# Fitting a nanobody to a helical surface of a DUF86 protein

A helical surface that mixes leucines and isoleucine with glutamates and lysines poses an awkward chemical problem: a binder has to cover the greasy side chains without leaving the nearby charges stripped of water and unpaired. The target here, a DUF86 domain-containing protein, presented such a surface to a nanobody (VHH). Everything said below about structures and binding came from computational prediction, and none of it was measured.

Target sequence: MKQDKVYLQHIFDEIDFILNETKKLDYDKFIESEIYTRAFSRSLEIIGEAVKNLSSDFKESHNEIEWKKIAGMRDKLIHEYFRVDFEIMWDVIKNKLPEIHLLIKILIN

Starting nanobody: EVQLVESGGGVVQPGRSLRLSCAASGFTLSTNLMHWVRQAPGKGLEWIGWIYADGDTKYNPSLKSLVTISRDDSTNTLYLQMNSLRAEDTAIYYCARYNDDDDEPVTLYWGKGTLVTVSS

Predicted starting complex, target first:
């Protein structure tokens, strides 16, 4: 759908921002920067919301992407709002977002 | 200079198997995330699967039982084994590198593709 493409582009832009900003960043510098940790928390929220707005038909037709887990990344952050687990956030950035980035890139081309 | 050259495509009968090759130069396969993508006539791109630097693989759930991705680090060559080929597997097959190791934006670098035609 037309709206699905808009949400896909939003997801891509947020992941692209995170990946490019963290390309030369190590974990120690990441956890010491409130700017990075706040910015990436916000980007993960935007990603999760965009996934929830994708149509059910679209998500069912693209089961190569684990849509529920992506939306749950945002929900996990909300449920731990009085303590953010930076190791989990870093793991998501380094080990999950690159996969999602590739799959979304394929879908919007 | 990074180059990806796919080969091994051609006309094959339904039910047969085919192995595609992707020769890589300008970088080391075993330090990169590599994947296979295909495009059937008149359709969009379909992700087949990928192989991590450590050798672990992931596949599109719809293709998981039909395909295997492997690599030979001594020849810097990526492979796609396809079994029980069907007419709907007719497509141009591309290998690609996820580019995240320089100052450029994170991007996907593609080979030129190899055509597989499944026809009786």
């Amino acid at each position: 759908m037309k709206q699905d493409k808009v949400y896909l582009q939003h997801i891509f832009d947020e992941i692209d921002f995170i990946l490019n900003e963290t390309k030369k960043l190590d974990y120690d510098k990441f956890i010491e920067s409130e700017i990075y940790t706040r910015a990436f928390s916000r980007s993960l929220e935007i990603i999760g919301e965009a996934v929830k707005n994708l149509s059910s038909d679209f998500k069912e037709s693209h089961n190569e992407i684990e849509w529920k887990k992506i939306a749950g990344m945002r929900d996990k952050l909300i449920h731990e709002y009085f303590r953010v687990d930076f190791e989990i956030m870093w793991d998501v950035i380094k080990n999950k977002l690159p996969e999602i980035h590739l799959l979304i890139k394929i879908l919007i081309n | 200079e990074v180059q990806l050259v796919e080969s091994g495509g051609g006309v094959v009968q339904p039910g047969r198997s085919l192995r595609l090759s992707c020769a890589a130069s300008g970088f080391t396969l075993s330090t990169n995330l590599m994947h296979w993508v295909r495009q059937a006539p008149g359709k969009g791109l379909e992700w087949i699967g990928w192989i991590y630097a450590d050798g672990d693989t992931k596949y599109n759930p719809s293709l998981k039982s039909l395909v295997t991705i492997s690599r030979d680090d001594s020849t810097n060559t990526l492979y796609l084994q396809m079994n029980s080929l069907r007419a709907e597997d007719t497509a141009i097959y591309y290998c690609a590198r996820y580019n995240d190791d320089d100052d450029e934006p994170v991007t996907l670098y593609w080979g030129k593709g190899t055509l597989v035609t499944v026809s009786s």

Numbering runs sequentially along each chain and follows no antibody scheme. Each variant was made from the best design up to that point, called the reference, and compared with it. The first reference was the starting nanobody, which could not be placed on the target with confidence.

## The CDR2 edge and the CDR3 loop

Under the edit of tryptophan 50 to tyrosine, in the binder's CDR2, predicted binding to the target was worse. Tyrosine kept an aromatic ring but offered less surface than the indole. Neither design had a dependable pose, so the loss could not be traced to a particular contact. Trp50 stayed.

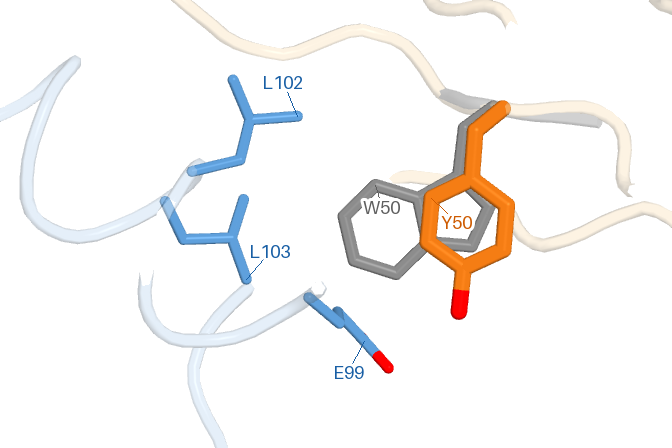
Tryptophan 50 to tyrosine, with the old side chain in gray, the new one in orange, and target residues Glu99, Leu102 and Leu103 in blue. Throughout, dashed lines are the polar contacts of just the one model drawn; some don't hold up in repeat predictions, and the text doesn't count them.

Given both aspartate 102 to glutamate and glutamate 104 to tryptophan in CDR3, the binder was expected to bind the target less well. One edit lengthened an acidic side chain, while the other traded an acid for a bulky aromatic. With the placement still uncertain and the edits made together, neither could be blamed alone.

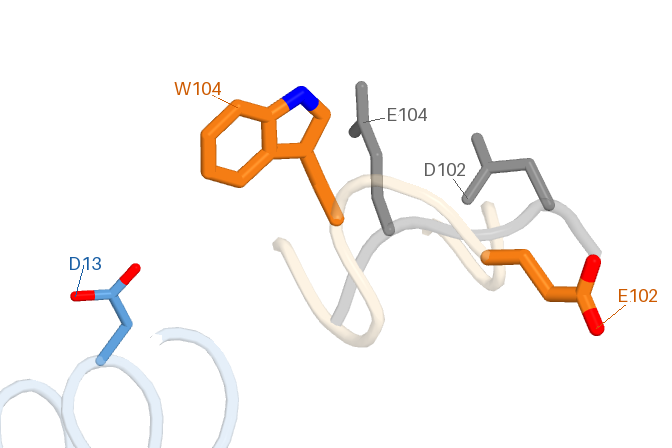
Glutamate 104 to tryptophan and aspartate 102 to glutamate near target Asp13, with the old binder laid onto the new pose.

Introduced into the reference, tyrosine 98 to methionine plus aspartate 102 to glutamate produced a loss in predicted binding. CDR3 kept its charge but exchanged a rigid ring for a flexible thioether chain. No reliable interface emerged to explain the result, and the pair was dropped.

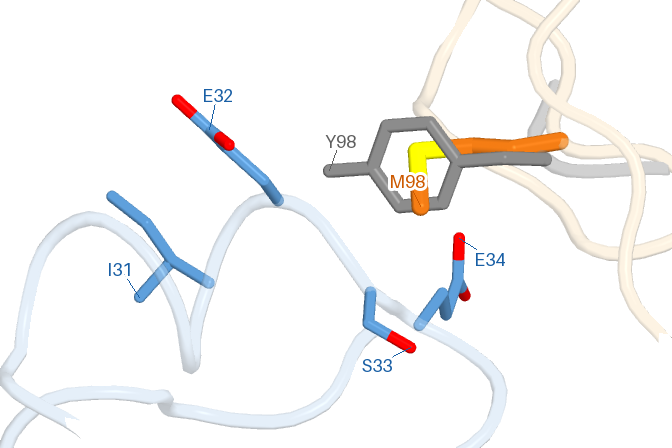
Tyrosine 98 to methionine with target Ile31, Glu32, Ser33 and Glu34, the old binder superposed on the new pose.

When aspartate 100 to isoleucine and valine 106 to serine went into the binder, computed affinity fell. These edits made one CDR3 position greasy and another polar. The nanobody still found no well-defined seat, so their separate effects remained unknown.

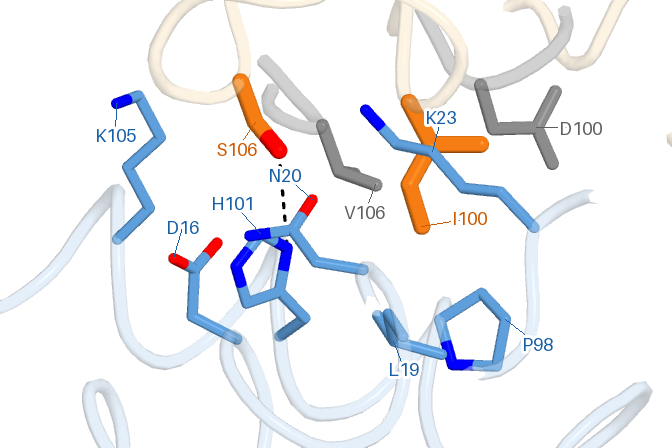
Valine 106 to serine and aspartate 100 to isoleucine, with target residues including Leu19, Asn20, Lys23 and His101.

The binder with valine 106 to alanine alone was predicted to underperform the reference. Alanine removed some hydrophobic surface, along with the branching that favors an extended backbone. Either could have mattered, but there were no trustworthy contacts to decide between them.

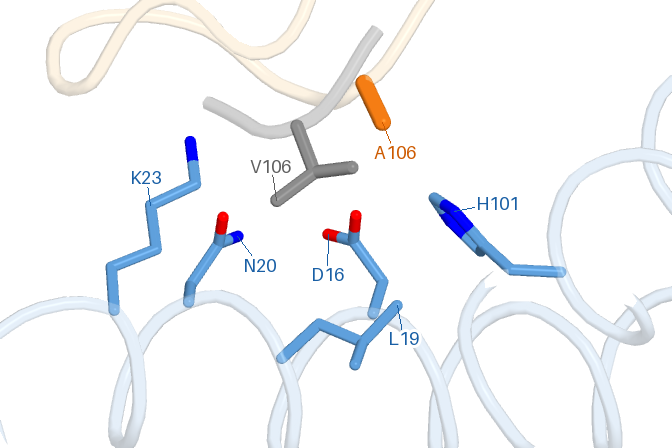
Valine 106 to alanine, shown with target Asp16, Leu19, Asn20, Lys23 and His101.

Against the target, the tyrosine 98 to glutamine variant performed worse than the reference in the predictions. Glutamine could still form hydrogen bonds but lacked the broad aromatic face. That suggested some value in the ring, although both poses were too uncertain to show why.

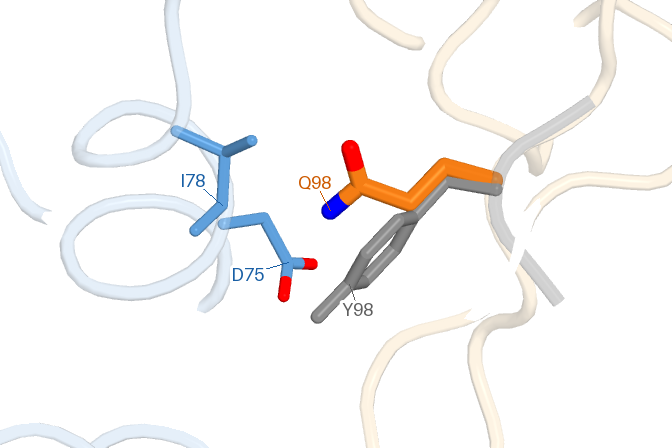
Tyrosine 98 to glutamine near target Asp75 and Ile78, with the old binder overlaid on the new pose.

Under aspartate 100 to glutamine together with glutamate 104 to tryptophan, modelled binding was worse. Removing two negative charges from the very acidic CDR3 and adding an indole did not settle the binder anywhere, leaving no contacts to interpret. The starting nanobody remained the reference.

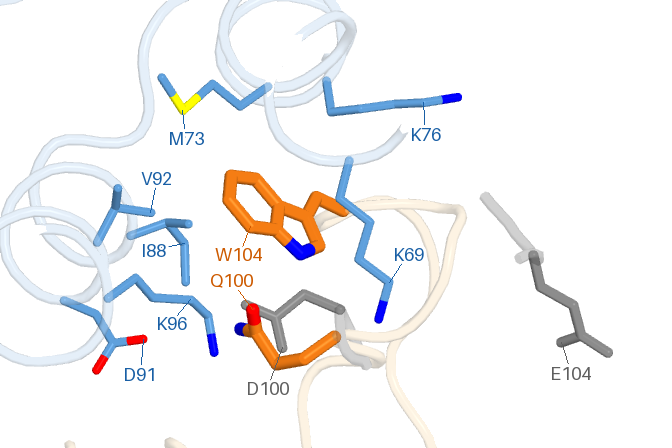
Glutamate 104 to tryptophan and aspartate 100 to glutamine, with the old binder laid onto the new pose beside target residues including Met73, Lys76, Ile88 and Val92.

## CDR2 around position 52

Given tyrosine 52 to lysine in CDR2, the binder was predicted to bind the target far better. The design with tyrosine had lacked a convincing placement, whereas this one docked with Lys52 forming a salt bridge to target Glu99.

Lysine carries its positive charge on a long, flexible arm, well suited to reaching a carboxylate on a helix. A reasonable inference was that this pairing fixed the nanobody's orientation and let side chains it already had engage the surrounding surface. The Lys52 variant became the reference.

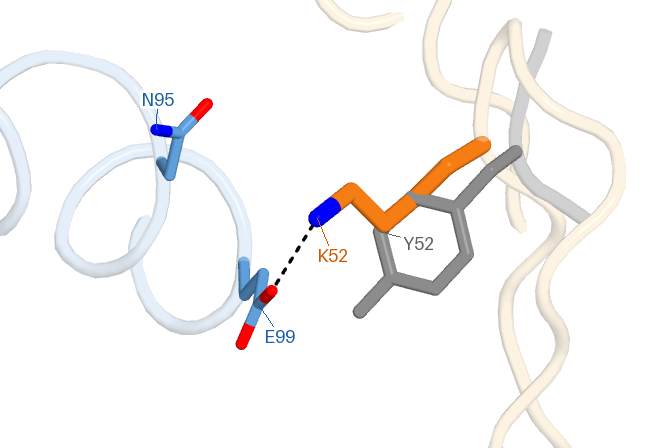
Tyrosine 52 to lysine, shown with target Asn95 and Glu99.

## CDR3 and the target helices

Introduced into this reference, tyrosine 98 to isoleucine produced a large loss in predicted binding. The binder's Tyr98 had rested against target Leu19, Pro98 and His101, bridging helical stretches far apart in sequence. With isoleucine, the pose was no longer reliable. A short, branched side chain probably could not span that surface as the ring had, a reading consistent with the earlier methionine and glutamine variants.

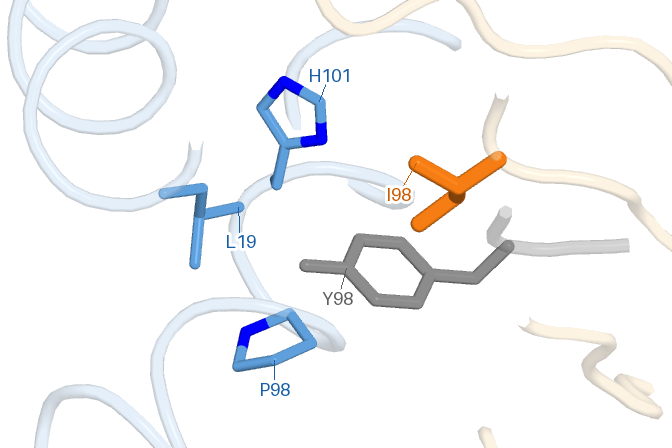
Tyrosine 98 to isoleucine beside target Leu19, Pro98 and His101.

When valine 106 to phenylalanine was put into the binder, computed affinity fell sharply. Val106 had nestled among target Leu19, Asn20, Lys23 and His101, with its backbone hydrogen bonded to Asn20. The phenylalanine variant had no dependable placement. Its ring was plausibly too large to fit while the backbone stayed within bonding distance.

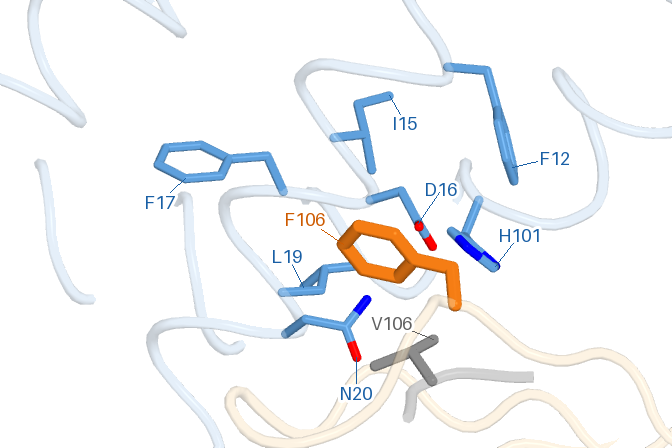
Valine 106 to phenylalanine, with the variant laid onto the earlier pose near target residues including Asp16, Leu19, Asn20 and His101.

The binder with valine 106 to proline was predicted to underperform the reference by a wide margin. Valine's packing and its backbone bond to target Asn20 again gave way to an uncertain pose. Proline is close to valine in size, but it lacks an amide hydrogen and restricts the backbone, so this position probably depended on main-chain geometry as well as volume.

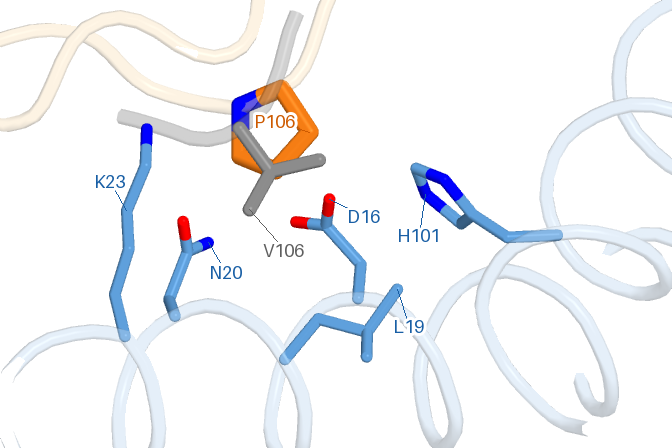
Valine 106 to proline, shown with target Asp16, Leu19, Asn20, Lys23 and His101.

Against the target, the variant combining aspartate 100 to phenylalanine with valine 106 to phenylalanine was computed to perform far worse than the reference. The binder's Asp100 had only grazed target Lys23, whereas Val106 had been closely engaged, and the new design could not be placed reliably. Phe106 had already caused a large loss alone, so this said little about position 100 except that a ring there offered no rescue.

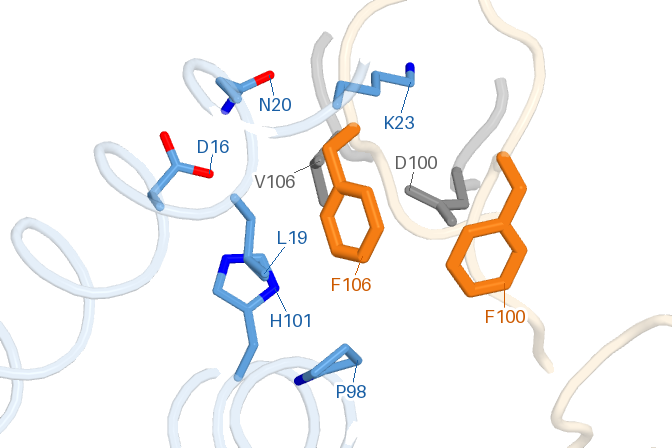
Valine 106 to phenylalanine and aspartate 100 to phenylalanine, with target residues including Leu19, Asn20, Lys23 and Pro98.

Under glutamate 104 to glutamine, predicted binding was far worse. The binder's Glu104 had made a backbone hydrogen bond to target Lys23, and after the edit the whole pose became doubtful. That contact did not explain the loss, since glutamine has the same backbone. The negative charge may have attracted the target's nearby lysines or helped shape the loop. None of these CDR3 edits was kept.

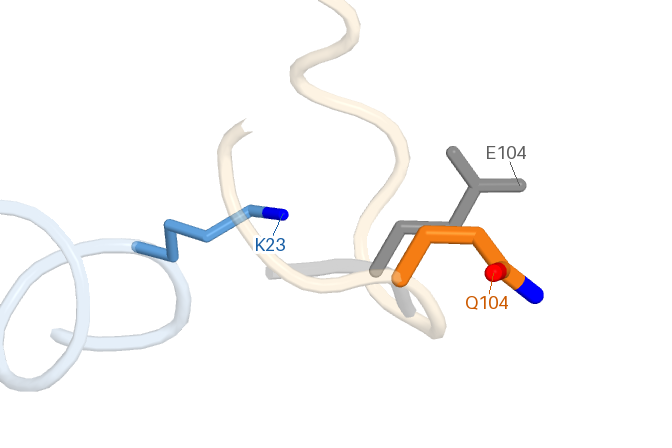
Glutamate 104 to glutamine beside target Lys23.

## The rim of the interface

Given aspartate 56 to serine in CDR2 and aspartate 102 to glutamate in CDR3, the binder was expected to bind the target better. Position 56 made no lasting contact with the target in either form. The binder's Asp102 had only brushed target Lys23 and Lys24, while Glu102 lay against Lys24.

The extra methylene may have let the acid reach that lysine, although no salt bridge was seen. Glu102 could not take sole credit, because it was never tried alone and had appeared in two losing variants before Lys52 was present. Both edits were carried into the new reference.

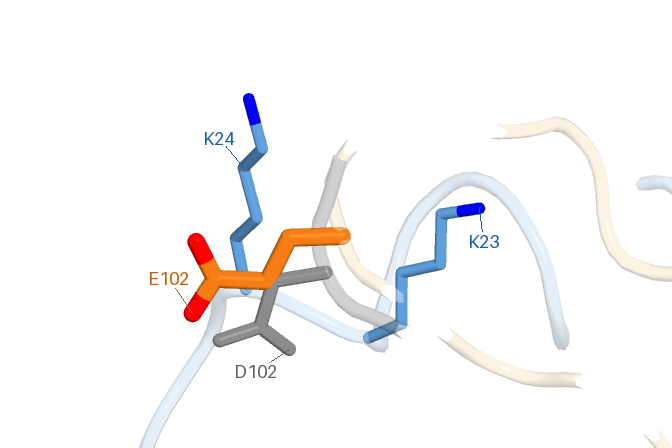
Aspartate 102 to glutamate, shown with target Lys23 and Lys24.

Introduced into the reference, threonine 107 to aspartate in CDR3 produced a gain in predicted binding. Neither residue touched the target consistently, so direct contacts did not account for it. Longer-range attraction to the target's lysines was one possibility, and a steadier loop conformation was another. Asp107 joined the reference.

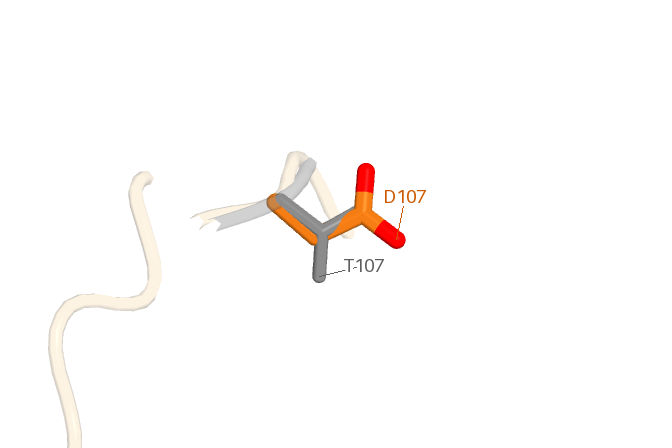
Threonine 107 to aspartate, with no target residue close enough to be drawn.

## CDR1 and the framework face

When histidine 35 to phenylalanine was put into the binder's CDR1, computed affinity held about level. His35 had leaned on target Leu102, and Phe35 reached both Leu102 and Ile106. Its neighbors changed partners too: binder Leu33 moved from target Pro98 to Leu102, binder Val37 from target Leu102 to Ile106, and binder Leu45 from target Ile106 to Asn109. The greasier ring seemed to redistribute the packing without improving it, and His35 stayed.

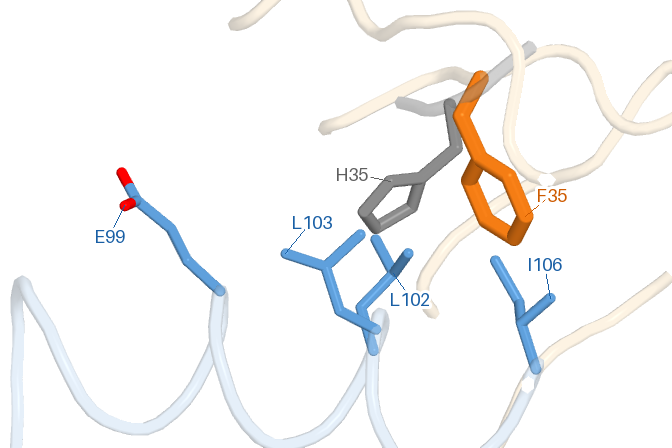
Histidine 35 to phenylalanine, shown with target Glu99, Leu102, Leu103 and Ile106.

## The interface as a whole

The best design carried tyrosine 52 to lysine, aspartate 56 to serine, aspartate 102 to glutamate and threonine 107 to aspartate. It was predicted to bind far better than the starting nanobody, with a confidently modelled interface.

Final nanobody: EVQLVESGGGVVQPGRSLRLSCAASGFTLSTNLMHWVRQAPGKGLEWIGWIKADGSTKYNPSLKSLVTISRDDSTNTLYLQMNSLRAEDTAIYYCARYNDDEDEPVDLYWGKGTLVTVSS

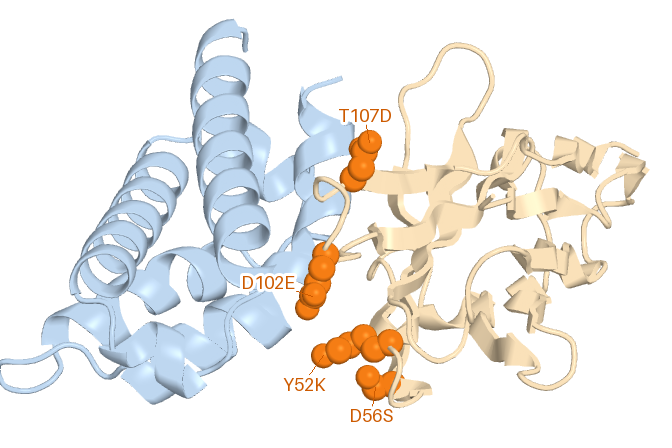
The whole final complex, with the target in pale blue, the binder in pale orange, and side chains that differ from the start as orange spheres.

The predictions favored a hydrophobic center bordered by complementary charges. Binder His35, Val37, Leu45, Leu108 and Trp110 covered the patch formed by target Leu102 and Ile106, while binder Trp47 met target Leu103 and Glu64. On the acidic side, the clearest preference was for lysine at binder position 52, paired with target Glu99 and flanked by the binder's Trp50. Binder Lys58 formed another salt bridge, to target Glu66, though like most of the central residues it was never varied.

In CDR3, the predictions favored tyrosine's ring at 98, a compact valine at 106 with its backbone free to bond to target Asn20, and an acidic loop near target Lys23 and Lys24. Single edits supported the binder's Glu104 and Asp107, whereas Glu102 was supported only together with Ser56. The changes to avoid, judging by the largest predicted losses, were removing the ring at binder position 98, neutralizing 104, and putting a bulky aromatic or a proline at 106.